# Designing a minibinder against the UPF0292 protein Metho_2203

A phenylalanine on one of its helices marks the binding site on Metho_2203, a UPF0292 protein from Methanomethylovorans. Leucines, lysines and arginines lie nearby. The binder is a helical miniprotein of 82 residues. All structures and binding effects here are computational predictions, with no experimental measurements behind them.

Target sequence (possibly one domain of the protein): MSKNFNTHRISGQDIILKAPMFVYRKRLELMEELLEELLCFSSEGNMILVEGKRDRASLEKLGIKGKIELVTYYPLTDICEKIAATGKEVVILTDWDRRGAILEKKIAGHLEHYGVKIKHQLRERVLSLVQKDIKDVESLYTHIQRLKQIADPGYNYNNTDDNVFI

Starting binder: MSEEEKELLREVLEQIIETAESYREQGLSNEEIAELLEDRFSDGDNYVQLFVAYAVYLAMESGSFSEETIRQAFDEFIDYED

Co-folded model of the target and the binder:
Amino acid sequence: MSKNFNTHRISGQDIILKAPMFVYRKRLELMEELLEELLCFSSEGNMILVEGKRDRASLEKLGIKGKIELVTYYPLTDICEKIAATGKEVVILTDWDRRGAILEKKIAGHLEHYGVKIKHQLRERVLSLVQKDIKDVESLYTHIQRLKQIADPGYNYNNTDDNVFI
Amino acid sequence: MSEEEKELLREVLEQIIETAESYREQGLSNEEIAELLEDRFSDGDNYVQLFVAYAVYLAMESGSFSEETIRQAFDEFIDYED
Repeated sequence: MSKNFNTHRISGQDIILKAPMFVYRKRLELMEELLEELLCFSSEGNMILVEGKRDRASLEKLGIKGKIELVTYYPLTDICEKIAATGKEVVILTDWDRRGAILEKKIAGHLEHYGVKIKHQLRERVLSLVQKDIKDVESLYTHIQRLKQIADPGYNYNNTDDNVFI
Repeated sequence: MSEEEKELLREVLEQIIETAESYREQGLSNEEIAELLEDRFSDGDNYVQLFVAYAVYLAMESGSFSEETIRQAFDEFIDYED
């Protein structure tokens, strides 16, 4: 058996990295900058559109507590009228698999019909950082915690439930 | 990664190669070249910044900002992100 140069011991577990540790550190840096941008966007009263309650919960755990709308829970026309009445901008953070991308285009088309400004680049920045690793906003909080563990070996991710003591 | 994003990275690849060659001809240290390259692309899209960071890392590890090392970094980065 050959040695794996990408094996690192984090939180008492061996983790095999697909890239050098430095890549994960840079990715985390960019992700934290993006989270600050999302927080600022939300704090200005702009809206984040997600599919479900678990997506919203993930963003709330990240400190994003502004308006987060659940696009699958209501008729799309009702959501679009609500958003258009505010005069605020939106970002569409549906899942980034094939189905979620189709849904994003559908939502964007309706919002555009109502004259709502969409921050497409903000979605694209999210995707550029996470789409190879996760498929949805629901996974974003946990993914970021994992990146922190990888990028900072002294970081204590205390959501282990003592399984590490195997 | 979209084809448009890959095409942008190919343009960045050629810019890095030319820039690194110029810095080597000026006699800059590897540390100086690394800092200048990362700074030059610090306002780029996320894929650009990630690629530049990887190219700098691989060049520093190998001890050379050669064209061959930078092209190797590009191939590895595309494979990782694709």

Binder helix 3 initially lies against the target's P20, F22, K26, R27, L30, S128 and L129, while helix 4 reaches K18, A19, R27 and K132. Each variant is built on and compared with the incumbent, the best design so far.

## 1. N46V

Binder N46, in helix 3, touches the target's L30 and L129 and hydrogen bonds to S128 and the backbone of R125. Under N46V, predicted affinity goes up, and the variant becomes the incumbent.

The pose shifts, and valine rests against target R125, S128 and L129 without those hydrogen bonds. This partly hydrophobic patch may suit a nonpolar side chain better than an amide.

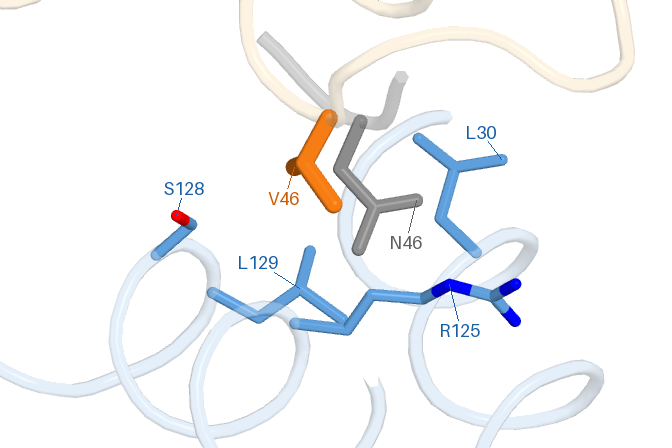
N46V beside target L30, R125, S128 and L129, with the old side chain gray, the new one orange and target residues blue. Only one of the repeated predictions is pictured each time, with dashes for its possible hydrogen bonds; the description keeps to bonds found in a majority of the models.

## 2. Y54H

Binder Y54, in helix 3, lies against target F22 and V23. With Y54H, the binder likely ranks below the incumbent.

Histidine keeps F22 but loses V23, and contacts made by binder Y47 and A53 also disappear. The smaller, more polar ring probably covers this hydrophobic surface less well.

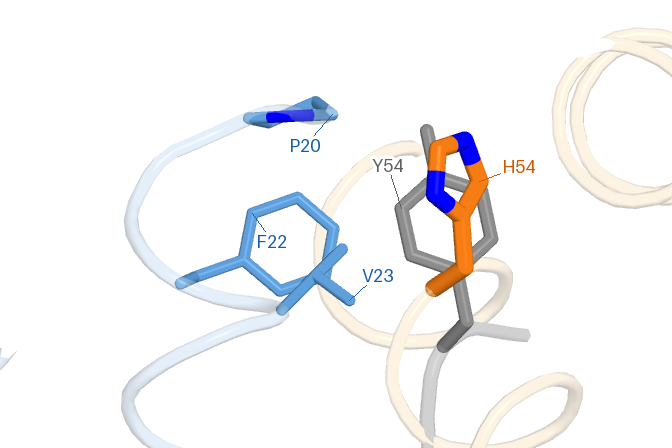
Y54H with target P20, F22 and V23.

## 3. Y57G

Binder Y57, a turn further along, contacts target F22. With Y57G installed, the model predicts a far superior binder, and the substitution is carried forward.

Glycine only grazes F22, but the pose shifts: binder Y47 gains a hydrogen bond to target Q131, Y54 reaches target P20, and Y80 trades P20 for K18. The bulky ring may have kept the rest of the interface from settling.

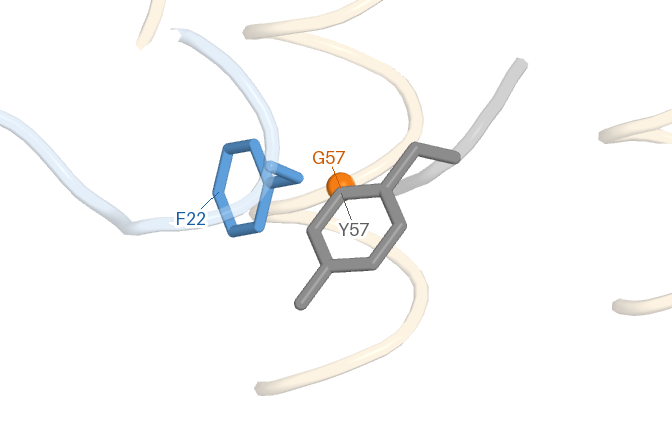
Y57G next to target F22.

## 4. L50G

Binder L50, in helix 3, sits against target K26, R27 and L30. The computed affinity with L50G trails that of the incumbent by a wide margin.

The model cannot place this variant reliably. Leucine probably anchors the helix against L30 and the aliphatic stems of the basic residues, which glycine cannot do.

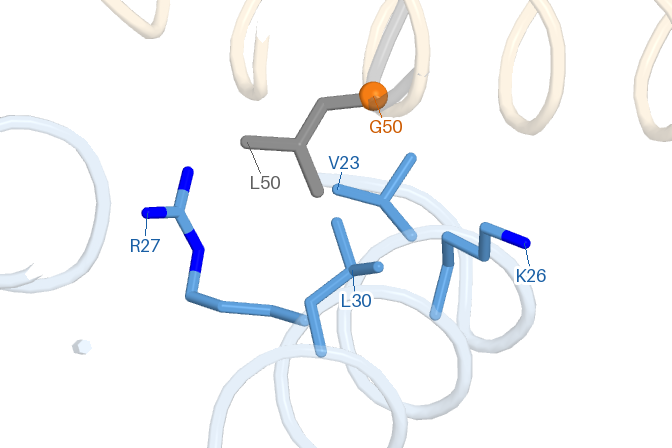
L50G overlaid on the earlier pose, with target V23, K26, R27 and L30.

## 5. Y80M

Binder Y80, in helix 4, touches target K18, A19, Y24 and K132 and hydrogen bonds to Y24. The Y80M variant is predicted to lose affinity.

Methionine is left with a backbone hydrogen bond to K132, and binder L50 loses target K26. A flexible chain seems a poor replacement for a broad ring with a hydroxyl.

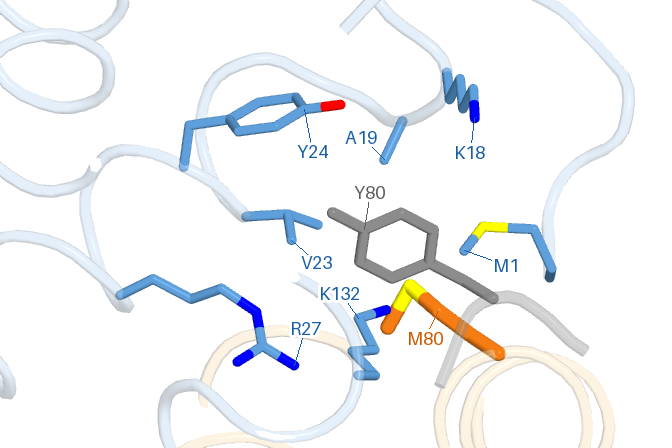
Y80M among target K18, A19, Y24 and K132.

## 6. G57V and Y80E

Binder G57 grazes target F22, while Y80 spans K18, A19, Y24 and K132. Predicted affinity for the double variant goes down sharply.

No dependable pose emerges. Valine may crowd position 57, and glutamate lacks the ring at 80, but their effects cannot be separated.

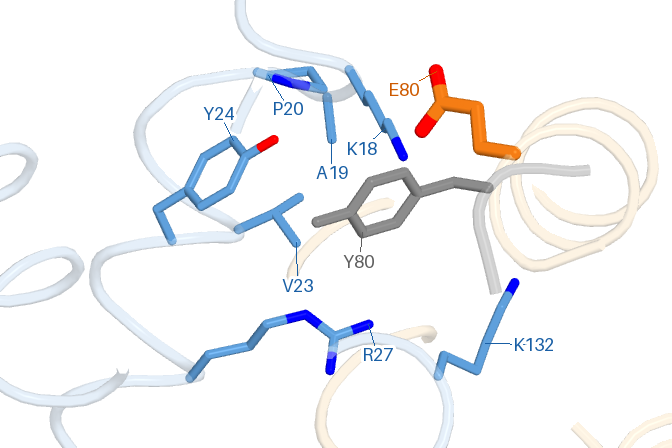
Y80E with target K18, A19, Y24 and K132.

## 7. Y47L and E61D

In helix 3, binder Y47 touches target S128 and hydrogen bonds to Q131, while E61 brushes F22. Under these substitutions, modelled affinity falls steeply.

Leucine makes no lasting contact, aspartate still brushes F22, and binder Y80 loses its hydrogen bond to target Y24. Losing the tyrosine is a plausible cause, though E61D may contribute.

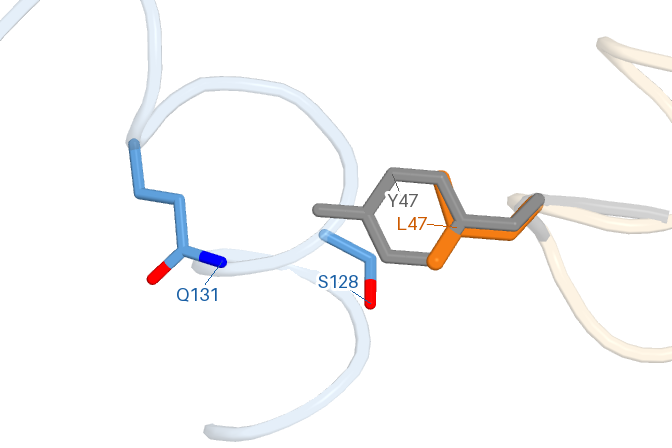
Y47L near target S128 and Q131.

## 8. A53N and G57Y

Binder A53, in helix 3, contacts target K26, and G57 is just within reach of F22. With A53N and G57Y, the binder likely ranks far below the incumbent.

Asparagine keeps K26 and tyrosine meets F22, but binder Y54 loses target P20, a contact gained with Y57G. That fits crowding at 57, although asparagine's share is unknown.

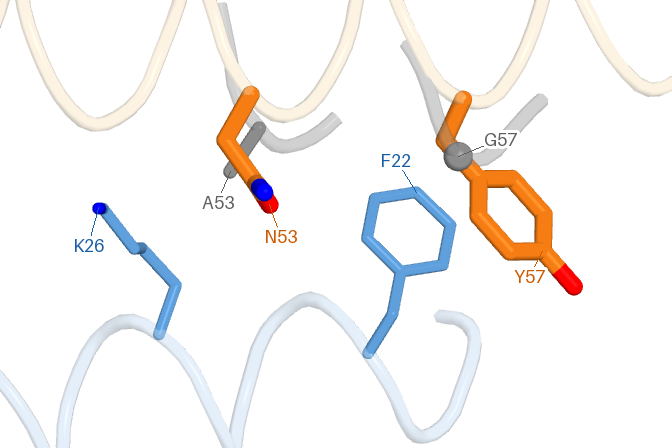
A53N and G57Y with target F22 and K26.

## 9. E61K

Binder E61 makes only glancing contact with target F22. With E61K installed, the binder is expected to prove far inferior.

Lysine has no persistent target contact, and so small a change does not explain the drop. Reversing the charge near a lysine- and arginine-rich site might be unfavorable.

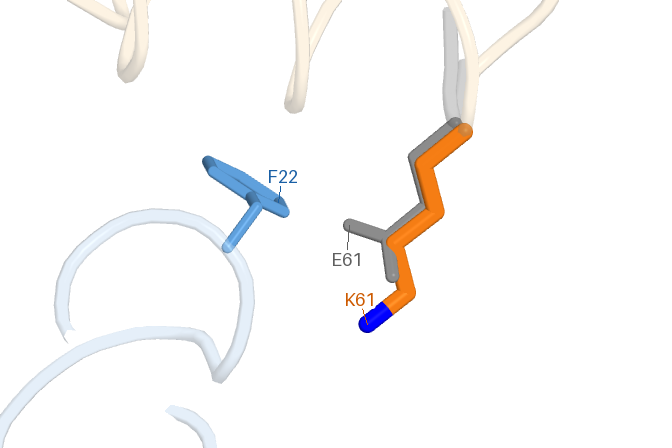
E61K near target F22.

## 10. Y47T

Binder Y47 rests on target S128 and hydrogen bonds to Q131. The predicted affinity with Y47T falls well short of the incumbent's.

Threonine holds neither contact. Binder V46 loses target R125, and Y80 rearranges, leaving Y24 and K132 for V23 and R27. Tyrosine's reach appears to matter, since a hydroxyl on a short side chain does not replace it.

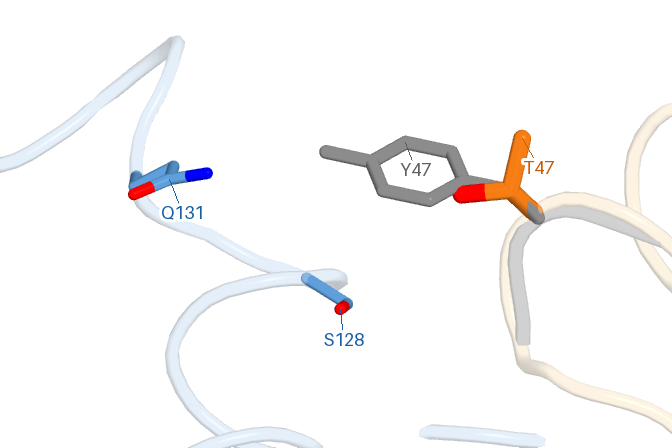
Y47T with target S128 and Q131.

## 11. A59S and E81M

Binder A59, in helix 3, has no regular target contact, while E81, in helix 4, forms a salt bridge with target R27. This variant gains predicted affinity and becomes the incumbent.

Serine also stays off the target, and methionine lies against K132. Binder Y80 picks up target V23 and moves its hydrogen bond from Y24 to R27. Removing the salt bridge may free R27 for this, but neither substitution is tested alone.

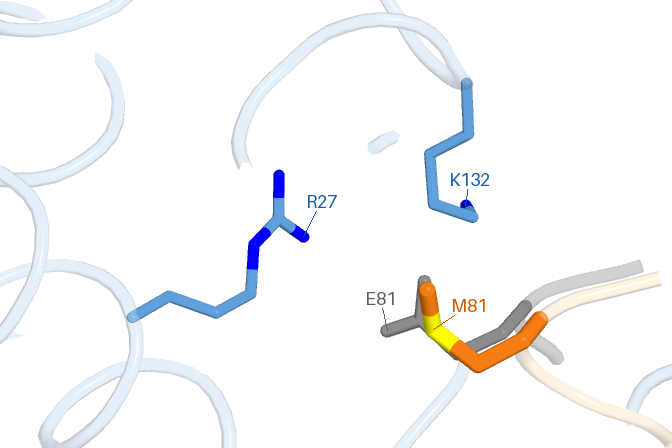
E81M with target R27 and K132.

## 12. V56I

Binder V56, in helix 3, makes no sustained target contact. Predicted affinity for the V56I variant goes up, so it takes over as the incumbent.

Isoleucine reaches target F22, while binder Y54 and E61 let go of it. Binder E38, in helix 2, now touches F22 and forms a salt bridge with target K26. The extra carbon probably improves the hydrophobic fit around the ring.

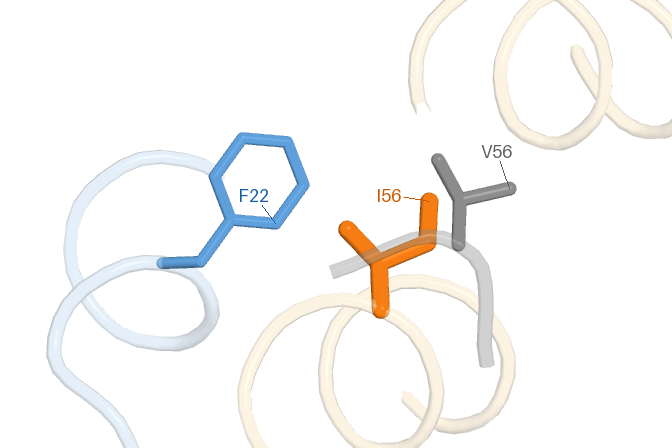
V56I beside target F22.

## 13. E5T and G57Y

Binder E5, in helix 1, has no stable target contact, and G57 skims target P20 and F22. Under E5T and G57Y, computed affinity drops heavily.

The pose becomes uncertain. Bulk at 57 is the likelier cause, given the earlier results there, though E5T is not isolated.

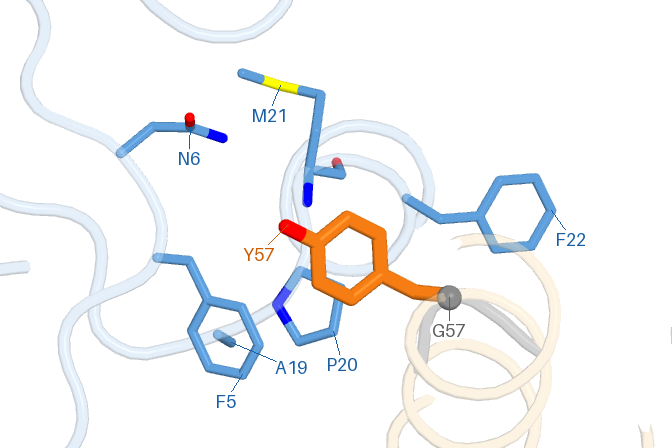
G57Y overlaid on the earlier pose, with target F5, P20, M21 and F22.

## 14. L50K and E76Q

Binder L50 contacts target K26, R27 and L30, and E76, in helix 4, forms a salt bridge with K3. With both substitutions, the binder likely ranks well beneath the incumbent.

The model finds no convincing pose. Lysine would put a positive charge beside K26 and R27, and glutamine cannot form the salt bridge. Either could be responsible.

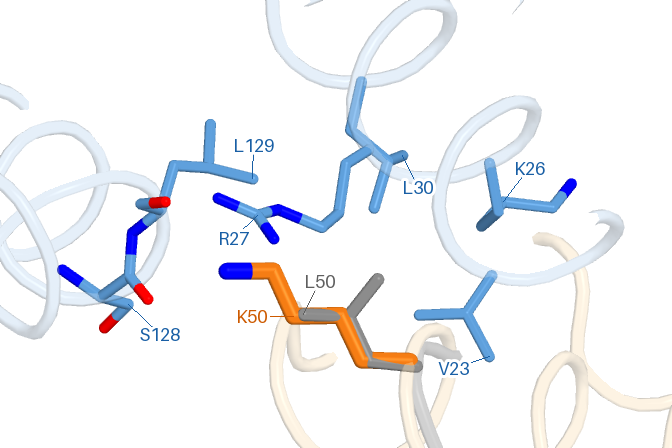
L50K overlaid on the earlier pose, with target K26, R27, L30 and L129.

## 15. E76D

Binder E76 touches target K3 and pairs with its charge. With E76D installed, the binder is predicted to be about equivalent, and the incumbent stays.

Aspartate keeps both the contact and the salt bridge, suggesting that either acid has enough reach.

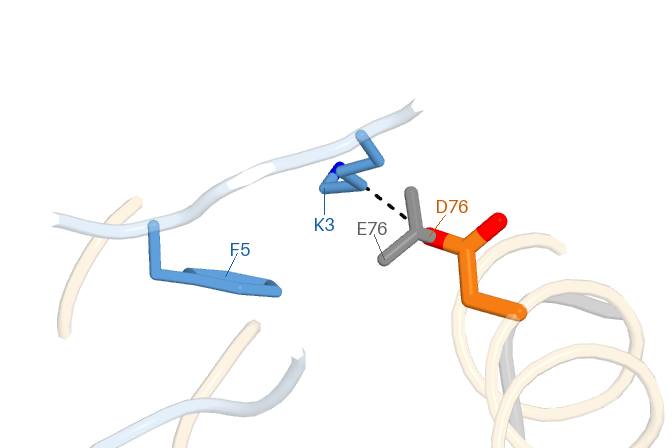
E76D with target K3 and F5.

## 16. Y47Q and Y80I

Binder Y47 engages target S128 and Q131. Y80 touches target K18, A19, V23 and K132 and hydrogen bonds to R27. The affinity predicted for this pair lags far behind the incumbent's.

Glutamine hydrogen bonds to the S128 backbone, isoleucine only brushes K18, K132 and I166, and binder Y54 loses target F5. Both tyrosines were costly to replace singly, so both substitutions may contribute.

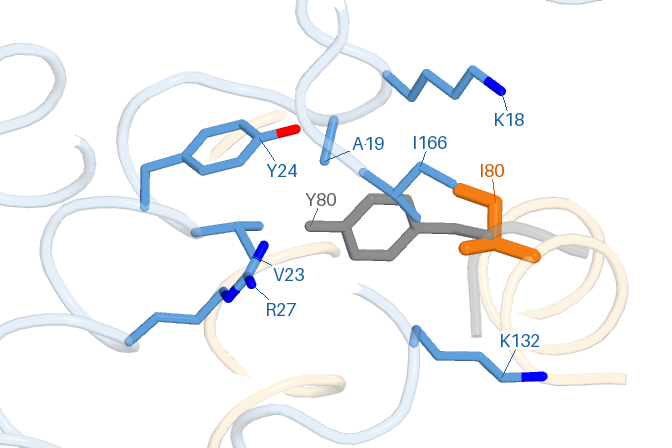
Y80I among target K18, R27, K132 and I166.

## The final design

The best design is variant 12, carrying N46V, V56I, Y57G, A59S and E81M. It is predicted to bind far better than the start, with a confidently modelled interface.

Final binder: MSEEEKELLREVLEQIIETAESYREQGLSNEEIAELLEDRFSDGDVYVQLFVAYAIGLSMESGSFSEETIRQAFDEFIDYMD

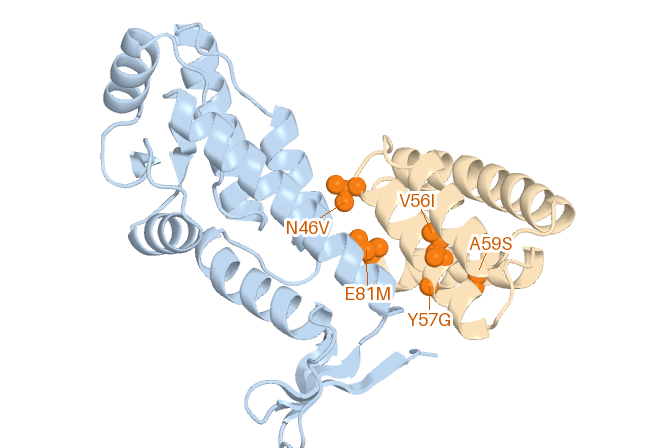
The final complex, with the target pale blue, the binder pale orange and side chains that differ from the start as orange spheres.

## What the target wants

The predictions favor nonpolar side chains along binder helix 3: valine at 46 against target S128 and L129, leucine at 50 against K26, R27 and L30, and isoleucine at 56 against F22, with glycine leaving room at 57. They favor tyrosine at 47 for target S128 and Q131, at 54 for the surface around P20 and V23, and at 80 between K18, R27 and K132.

At the edges, either acid at binder 76 pairs with target K3, and E38 pairs with K26, though it is never varied. Methionine at 81 is supported only together with serine at 59. The predictions argue against bulk at 57, removing the leucine at 50, replacing those three tyrosines, and lysine at 61.